Antibody Fv design against an Actinomycetes Post-SET domain-containing protein

The starting design is an antibody Fv that sits across a helix and the neighbouring loop and strands of a Post-SET domain-containing protein from an Actinomycetes bacterium. All structures and outcomes here are computed, and none has been confirmed by experiment.

Target sequence: MDAERERRIGLNESVLREVNERIEQAADSFGLGDQPLNLVCECGDPTCVAQITMTPSEYESLRAEPTHFAVAPGHEIADVEQVVERRKGYDVIRKHEGDPAGIARETDPRG

Starting design: VH: EVQLLESGGGLEQPGGSLRLSCVVSGFTLSNYAMNWVRQAPGKGLEWVAIITGENDEKYHADSVKGRFTISRDDSKNTLFLQMNNLRAEDTAVYYCTTFNPLLSPGEGNFWGQGTLVTVSS VL: DIVMTQSPLSLPVSPGEPASISCRSTQSEEENGSLFLDWYLQKPGQSPQLLIYLNIFRASGVPDRFSGSGSGTYFTLKISRVEAEDFGVYYCVQNLDVAITFGQGTKLEIK

The predicted pose of the binder on its target:
């Protein structure tokens, strides 16, 4: 049960990361420069509809680490991840080493 | 608070011209993509044109290409639609809008109240 | 060009009943992920108002009786219990392309 839940959490987060990748790509195509992006929370809760806001520069910094995700404040799942940075309006989490980090790396859209 | 205020609609003859304006407050117009969308009486919504933000690209629907031109005046924070060689089928309420909430300022999906264009002989 | 086809075009419903509206795209982007789709409501005499974006996210102030679902080329908007303020014309919209494509509209009307 725990391993199945960890996998489901990681896959849910990876899907939302893909959504945010497409939002950033669209913003670049429409010439928004470094204006704040309206992104979705990348937490593992499949019912979450929370929004987060960051600039494209902040987003690119987030994606430099494939085990990092951005979540609405308080949306981290402590079993599988820890908060490594608190920002206004979102927290950056890092997946715990082991299976959680492994799924994040395997599903990295950048490579 | 964001406001989009359209004006410039009215009655014209086929072959005539109108220029629609959309005065924007609450954000810097040139940093975002802006659209014109129209709705003929009793009909659905139809996209007309977009001008992008910093890269300043313009795209028009096939139905208006060559006749309508989207533009903006950054010093007045105002979006325009120049409408030439008007036809009866151009009769519609015209809205300016940021449209895409993911690409709008703040939480925004912003629409003006619309301005009516009537083309009739 | 993408064509968005809504069904039904007219949907009579009594208040308190559920409602379901579908939208189909002529273009599949399986390799590139799902189409990003919005739902709008236009009440008589008003500008269109956003209900759902990215298939599933409710816009600010939209009650949770509205939900969106779907992927690929087929999408659904559901209203769990129709209320008096819900009557009007619903549009599905594909919005990550430069050219915006609207469905024909579905008129939700009192049975």
């Amino acid at each position: 049960m725990d391993a199945e839940r960890e996998r489901r959490i990681g896959l849910n987060e990876s899907v939302l990361r893909e959504v945010n990748e497409r939002i950033e790509q669209a913003a670049d195509s429409f010439g928004l420069g470094d204006q704040p992006l309206n992104l979705v929370c990348e937490c593992g809760d499949p019912t979450c509809v929370a929004q987060i806001t960051m600039t494209p520069s902040e987003y690119e910094s987030l994606r430099a680490e494939p085990t990092h995700f951005a979540v609405a404040p308080g949306h981290e799942i402590a079993d599988v991840e820890q908060v490594v940075e608190r920002r206004k309006g979102y927290d950056v989490i890092r997946k715990h080493e082991g299976d959680p980090a492994g799924i994040a790396r395997e599903t990295d859209p950048r490579g | 608070e964001v406001q989009l205020l359209e004006s410039g609609g009215g009655l014209e003859q086929p072959g005539g011209s109108l220029r629609l304006s959309c005065v924007v407050s609450g954000f810097t117009l040139s940093n975002y993509a802006m659209n014109w969308v129209r709705q003929a009486p009793g009909k659905g919504l139809e996209w007309v044109a977009i001008i992008t933000g910093e890269n300043d690209e313009k795209y028009h629907a096939d139905s208006v290409k060559g006749r309508f031109t989207i533009s903006r005046d950054d010093s007045k924070n105002t979006l325009f639609l120049q409408m030439n060689n008007l036809r009866a089928e151009d009769t519609a309420v015209y809205y300016c809008t940021t449209f895409n909430p993911l690409l709008s300022p703040g939480e925004g999906n912003f629409w003006g109240q619309g301005t009516l264009v009537t083309v009739s002989s | 060009d993408i064509v968005m086809t809504q069904s039904p075009l007219s949907l009579p419903v009594s208040p308190g009943e559920p409602a379901s509206i579908s939208c189909r795209s002529t273009q599949s982007e399986e390799e590139n992920g799902s189409l990003f789709l919005d739902w709008y409501l236009q009440k008589p005499g008003q500008s269109p108002q956003l209900l759902i974006y990215l298939n599933i996210f409710r816009a600010s102030g939209v009650p949770d009786r509205f939900s969106g679902s779907g992927s690929g080329t087929y999408f659904t908007l559901k209203i769990s219990r129709v209320e008096a303020e819900d009557f009007g014309v619903y549009y599905c919209v594909q919005n990550l392309d430069v050219a915006i494509t609207f469905g024909q509209g579905t008129k939700l009307e009192i049975k």

Binder residues carry H: or L: for the heavy or light chain and are numbered sequentially along each, while target residues have no prefix. The target's F30, at the end of the helix, is surrounded by H:A33, H:I50, H:T52, H:L103 and L:V98. CDR-H3 covers the helix's hydrophobic face and hydrogen-bonds to N38 through its backbone. Each round is compared with the reference, the best design up to that point.

1. H:T52Y replaces a CDR-H2 threonine that rests against F30. The predicted effect on target engagement is a large reduction, and the reference stays. No reliable pose emerges, perhaps because an aromatic ring is too large to fit beside F30.

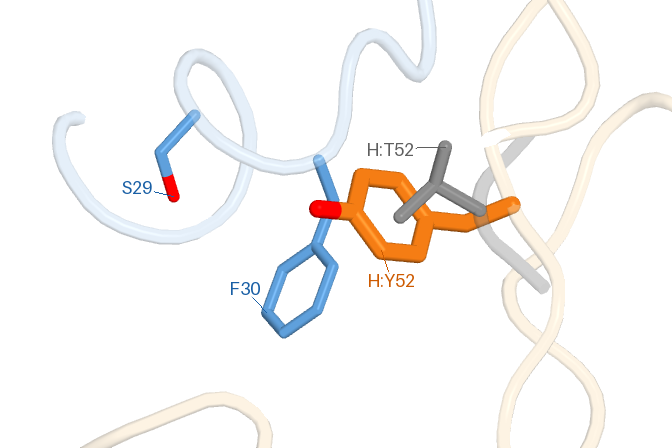
H:T52Y near target S29 and F30, with the old side chain gray, the new one orange and target residues blue. These views use one predicted model apiece and draw its polar contacts as dashes; some don't hold up in repeat predictions, and the text doesn't count them.

2. H:Y32H and H:A33P alter CDR-H1, where the tyrosine contacts L32 and hydrogen-bonds to Q35, and the alanine contacts F30. The variant shows essentially unchanged predicted binding and is not kept. Histidine only grazes Q35, while proline reaches both F30 and L32, so gains and losses may cancel.

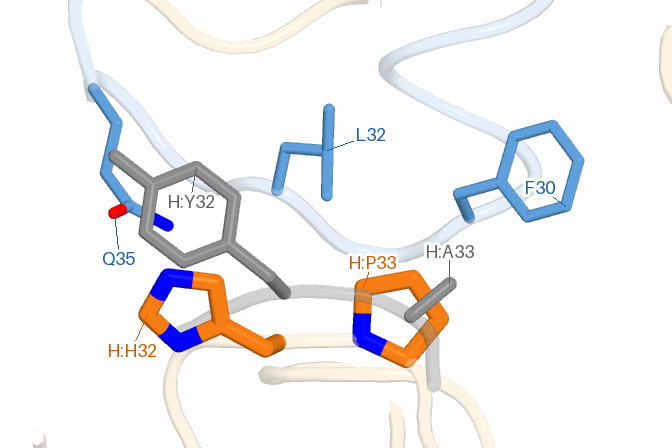
H:Y32H and H:A33P with target F30, L32 and Q35.

3. H:G53L, L:F36Y and L:F57Y change a glycine whose backbone bonds to that of F30, a ring against R22, and a ring against V40 and V49. Modelled with the target, the variant appears a far weaker binder and is dropped. Its placement is uncertain. Leucine could crowd the close backbone approach, though the two added hydroxyls cannot be cleared of blame.

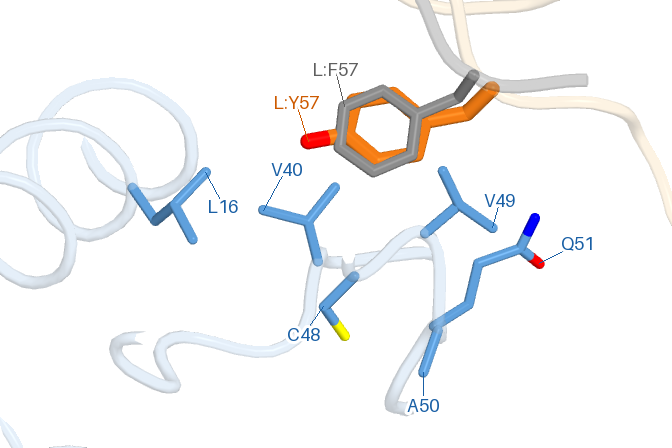
L:F57Y among target V40, V49 and Q51.

4. H:I50L, H:G53D and H:N55W all fall in CDR-H2, at residues that respectively touch F30, bond to its backbone and bond to the backbone of S29. With these changes, binding is likely to be much poorer, so the reference holds. No dependable complex forms. Added bulk and charge may disrupt the loop's fit around the helix end, but no single change is isolated.

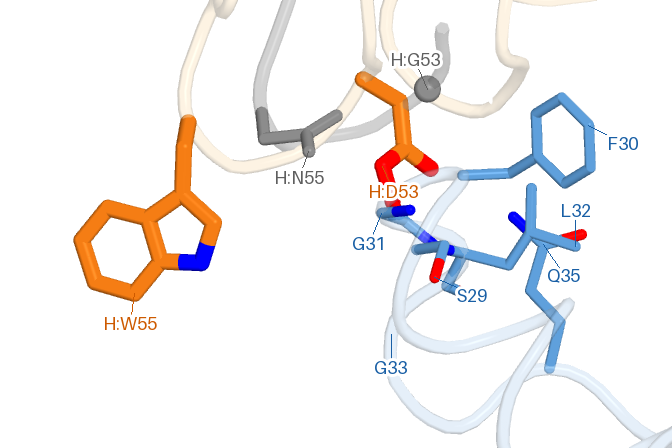
H:G53D and H:N55W beside target S29, F30 and G31.

5. H:Y32R exchanges the ring that lies against L32 and Q35 for a flexible, charged side chain. Predicted engagement is reduced, and the change is rejected. Arginine still hydrogen-bonds to Q35 but loses the packing, and bonds elsewhere to S29 and N38 disappear. The ring may help seat the neighbouring loops.

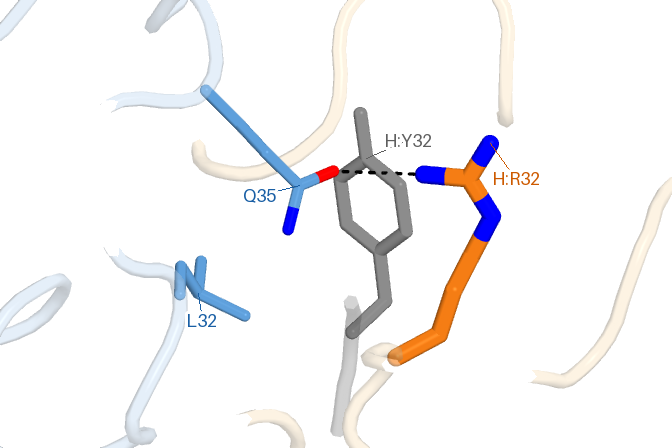
H:Y32R with target L32 and Q35.

6. H:N31V, H:G53I and L:L54M replace residues that meet Q35, the F30 backbone and V19, respectively. The variant shows greatly reduced predicted binding and is set aside. It has no trustworthy pose. As in rounds 3 and 4, H:G53 receives a sizeable side chain, which suggests limited room there without proving it.

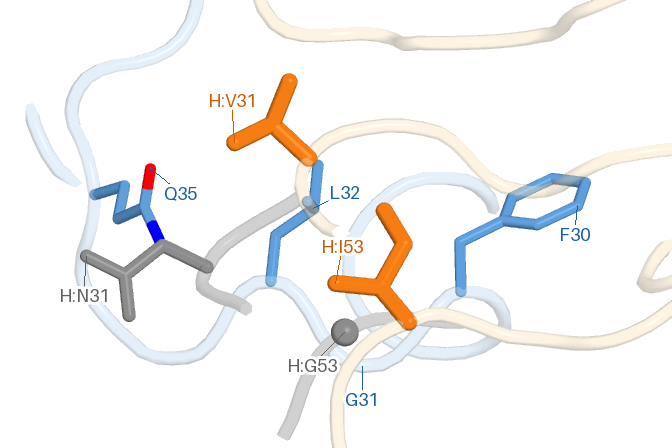
H:G53I and H:N31V near target F30, G31, L32 and Q35.

7. H:T52I keeps the branched shape of the threonine against F30 but swaps its hydroxyl for a larger, nonpolar group. In the modelled complex this looks a much weaker binder, and threonine stays. The Fv again finds no convincing position. Together with round 1, this suggests a need for threonine's small size, its hydroxyl or both.

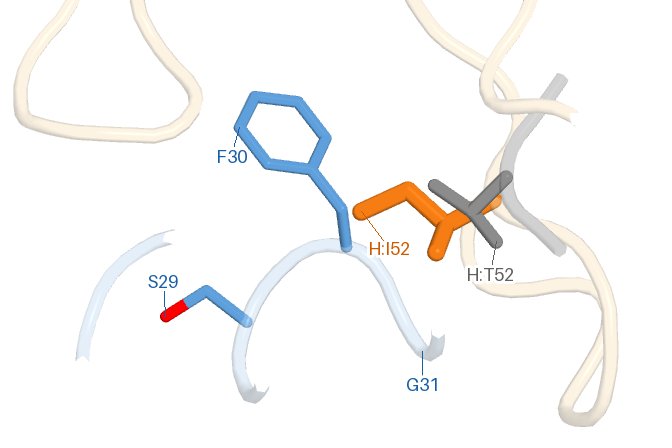
H:T52I beside target S29, F30 and G31.

8. H:N31S shortens a side chain touching Q35, while H:D56G and H:G108T alter residues with no steady target contact. If these are made, binding is likely to be comparable, so the reference is retained. The serine's backbone bonds to Q35 and CDR-H3 gains contacts, but H:Y32 loses its hold on L32 and Q35, which may even things out.

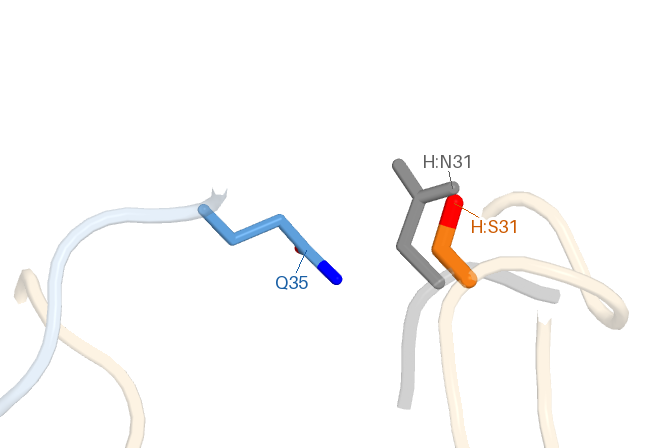
H:N31S with target Q35.

9. L:L35I changes a CDR-L1 leucine that makes no lasting contact with the target. Predicted engagement improves, and this becomes the reference. Isoleucine makes no steady contact either, so contacts do not explain the gain. Its branching might adjust the loop carrying L:F36.

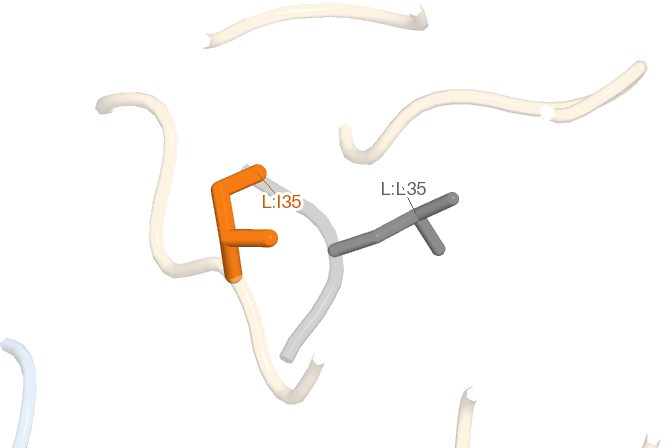
L:L35I, with no target residue close enough to be drawn.

10. L:S34K puts a positive charge on the adjacent serine, which also has no steady target contact. The variant shows reduced predicted binding and is discarded. Lysine merely brushes E18. L:D97 gains a salt bridge to R22, but H:I50 comes off F30, so the new polar contacts may not repay the lost packing.

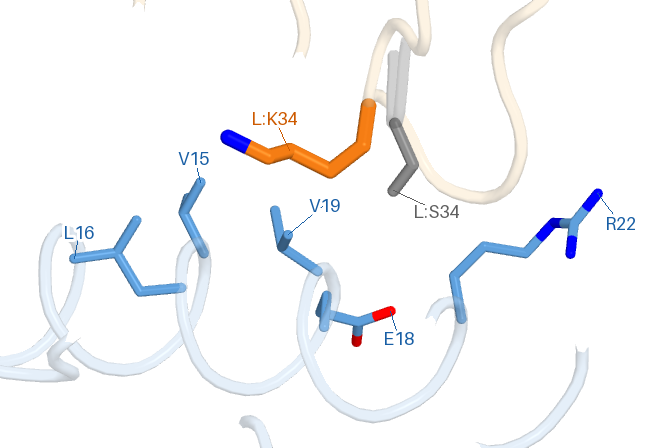
L:S34K near target E18, V19 and R22.

11. H:G106M adds a side chain to a CDR-H3 glycine whose backbone bonds to N38. As modelled, the variant seems a weaker binder, and glycine is kept. The bond disappears and methionine finds no steady partner. The loop may need glycine's flexibility here.

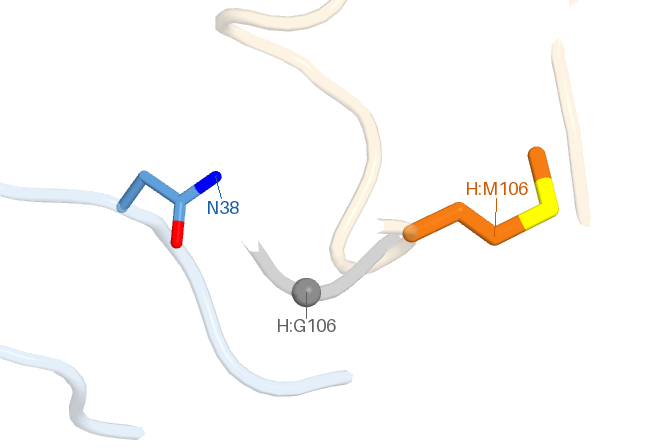
H:G106M with target N38.

12. H:S104A and H:E107N change a serine that bonds to N38 through its backbone and a glutamate that grazes Q51. With both made, binding is likely to be better, and both enter the reference. Alanine keeps the backbone bond, and asparagine settles against N38. H:L102 gains a bond to N38 as H:G106 loses one, so that bond is itself dispensable. Removing a negative charge near an acidic target may help, but the two changes are not separated.

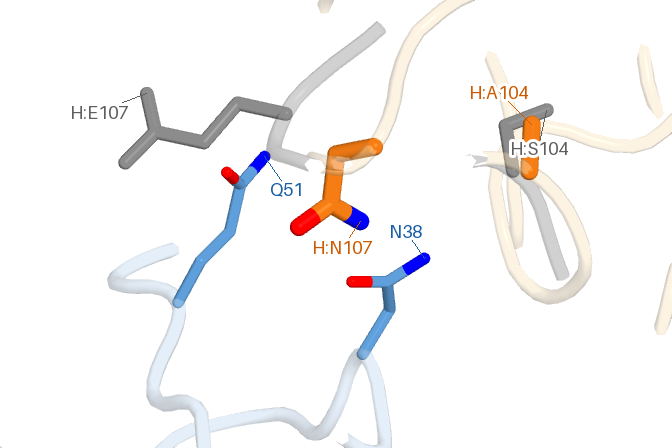
H:E107N and H:S104A with target N38 and Q51.

13. H:L102F enlarges a leucine that touches I23 and bonds to N38, and L:G33R adds a charge at a CDR-L1 glycine with no steady contact. Predicted engagement falls, and the pair is not adopted. Phenylalanine spreads across I23, A26 and F30, but arginine lands near R22, and H:Y32 loses its packing. Repulsion between the arginines may outweigh any benefit from the ring.

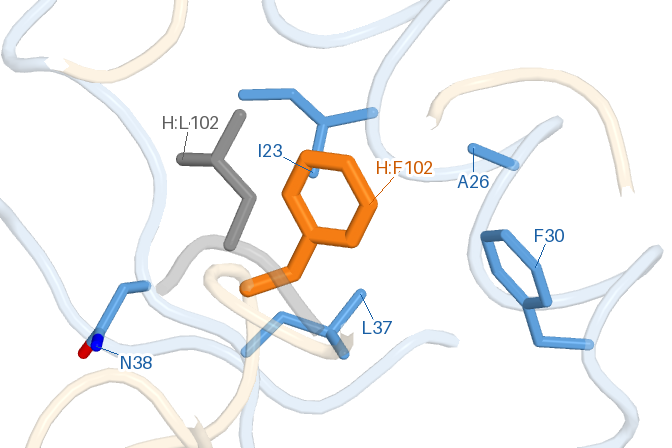
H:L102F among target I23, A26, F30 and N38.

14. H:G53A, H:L102F and L:N95A change the glycine bonded to F30, the leucine against I23 and a CDR-L3 asparagine with no steady contact. The variant shows improved predicted binding and becomes the reference. The pose shifts: H:A53 bonds to the G31 backbone, H:F102 covers I23, A26, A27 and F30, and L:A95 meets F30. Fuller burial of the helix face is a plausible reason, although the credit cannot be divided. A methyl evidently fits at H:53 in this setting.

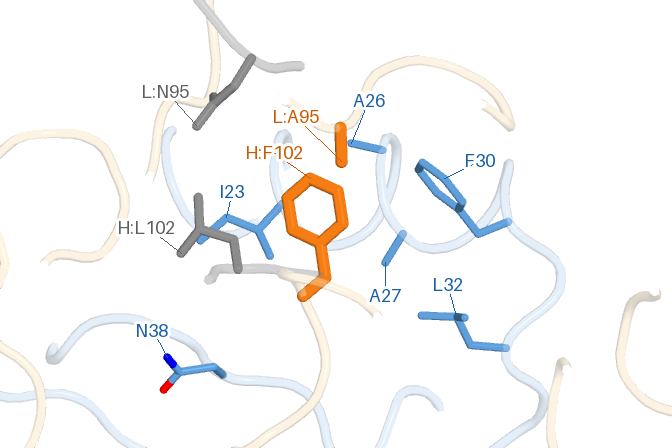
H:L102F and L:N95A with target I23, A26, A27 and F30.

The round 14 design is the best overall, carrying H:G53A, H:L102F, H:S104A, H:E107N, L:L35I and L:N95A. It has a confidently modelled interface and is predicted to bind far better than the start.

Final design: VH: EVQLLESGGGLEQPGGSLRLSCVVSGFTLSNYAMNWVRQAPGKGLEWVAIITAENDEKYHADSVKGRFTISRDDSKNTLFLQMNNLRAEDTAVYYCTTFNPFLAPGNGNFWGQGTLVTVSS VL: DIVMTQSPLSLPVSPGEPASISCRSTQSEEENGSIFLDWYLQKPGQSPQLLIYLNIFRASGVPDRFSGSGSGTYFTLKISRVEAEDFGVYYCVQALDVAITFGQGTKLEIK

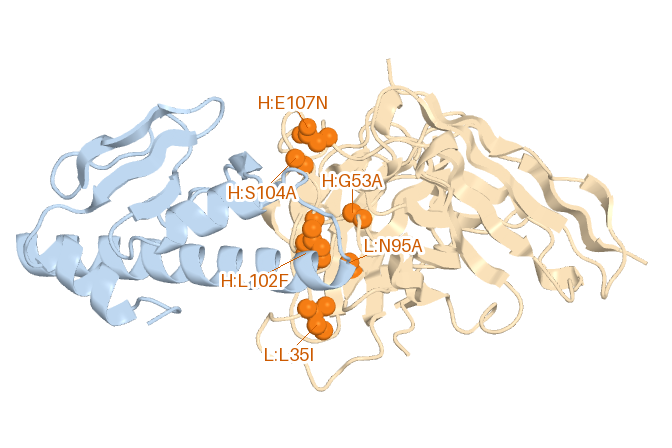
The final complex, with the target pale blue, the binder pale orange and side chains that differ from the start as orange spheres.

The predictions favor hydrophobic cover over the target's I23, A26, A27, F30 and L32, supplied in the best design by H:F102, H:L103 and small residues at H:33 and L:95. Around that patch, they favor backbone hydrogen bonds to G31, P36 and N38, a ring at H:32 beside Q35, and compact, uncharged residues at H:104 and H:107. Aromatic L:F36, L:Y53 and L:F57 hold the helix and strands, though none is tested alone, and isoleucine is preferred at L:35. The modelled fit is best with threonine at H:52, glycine or alanine at H:53 and glycine at H:106. Avoid larger side chains at those three positions, arginine at H:32, and added positive charge in CDR-L1 near R22.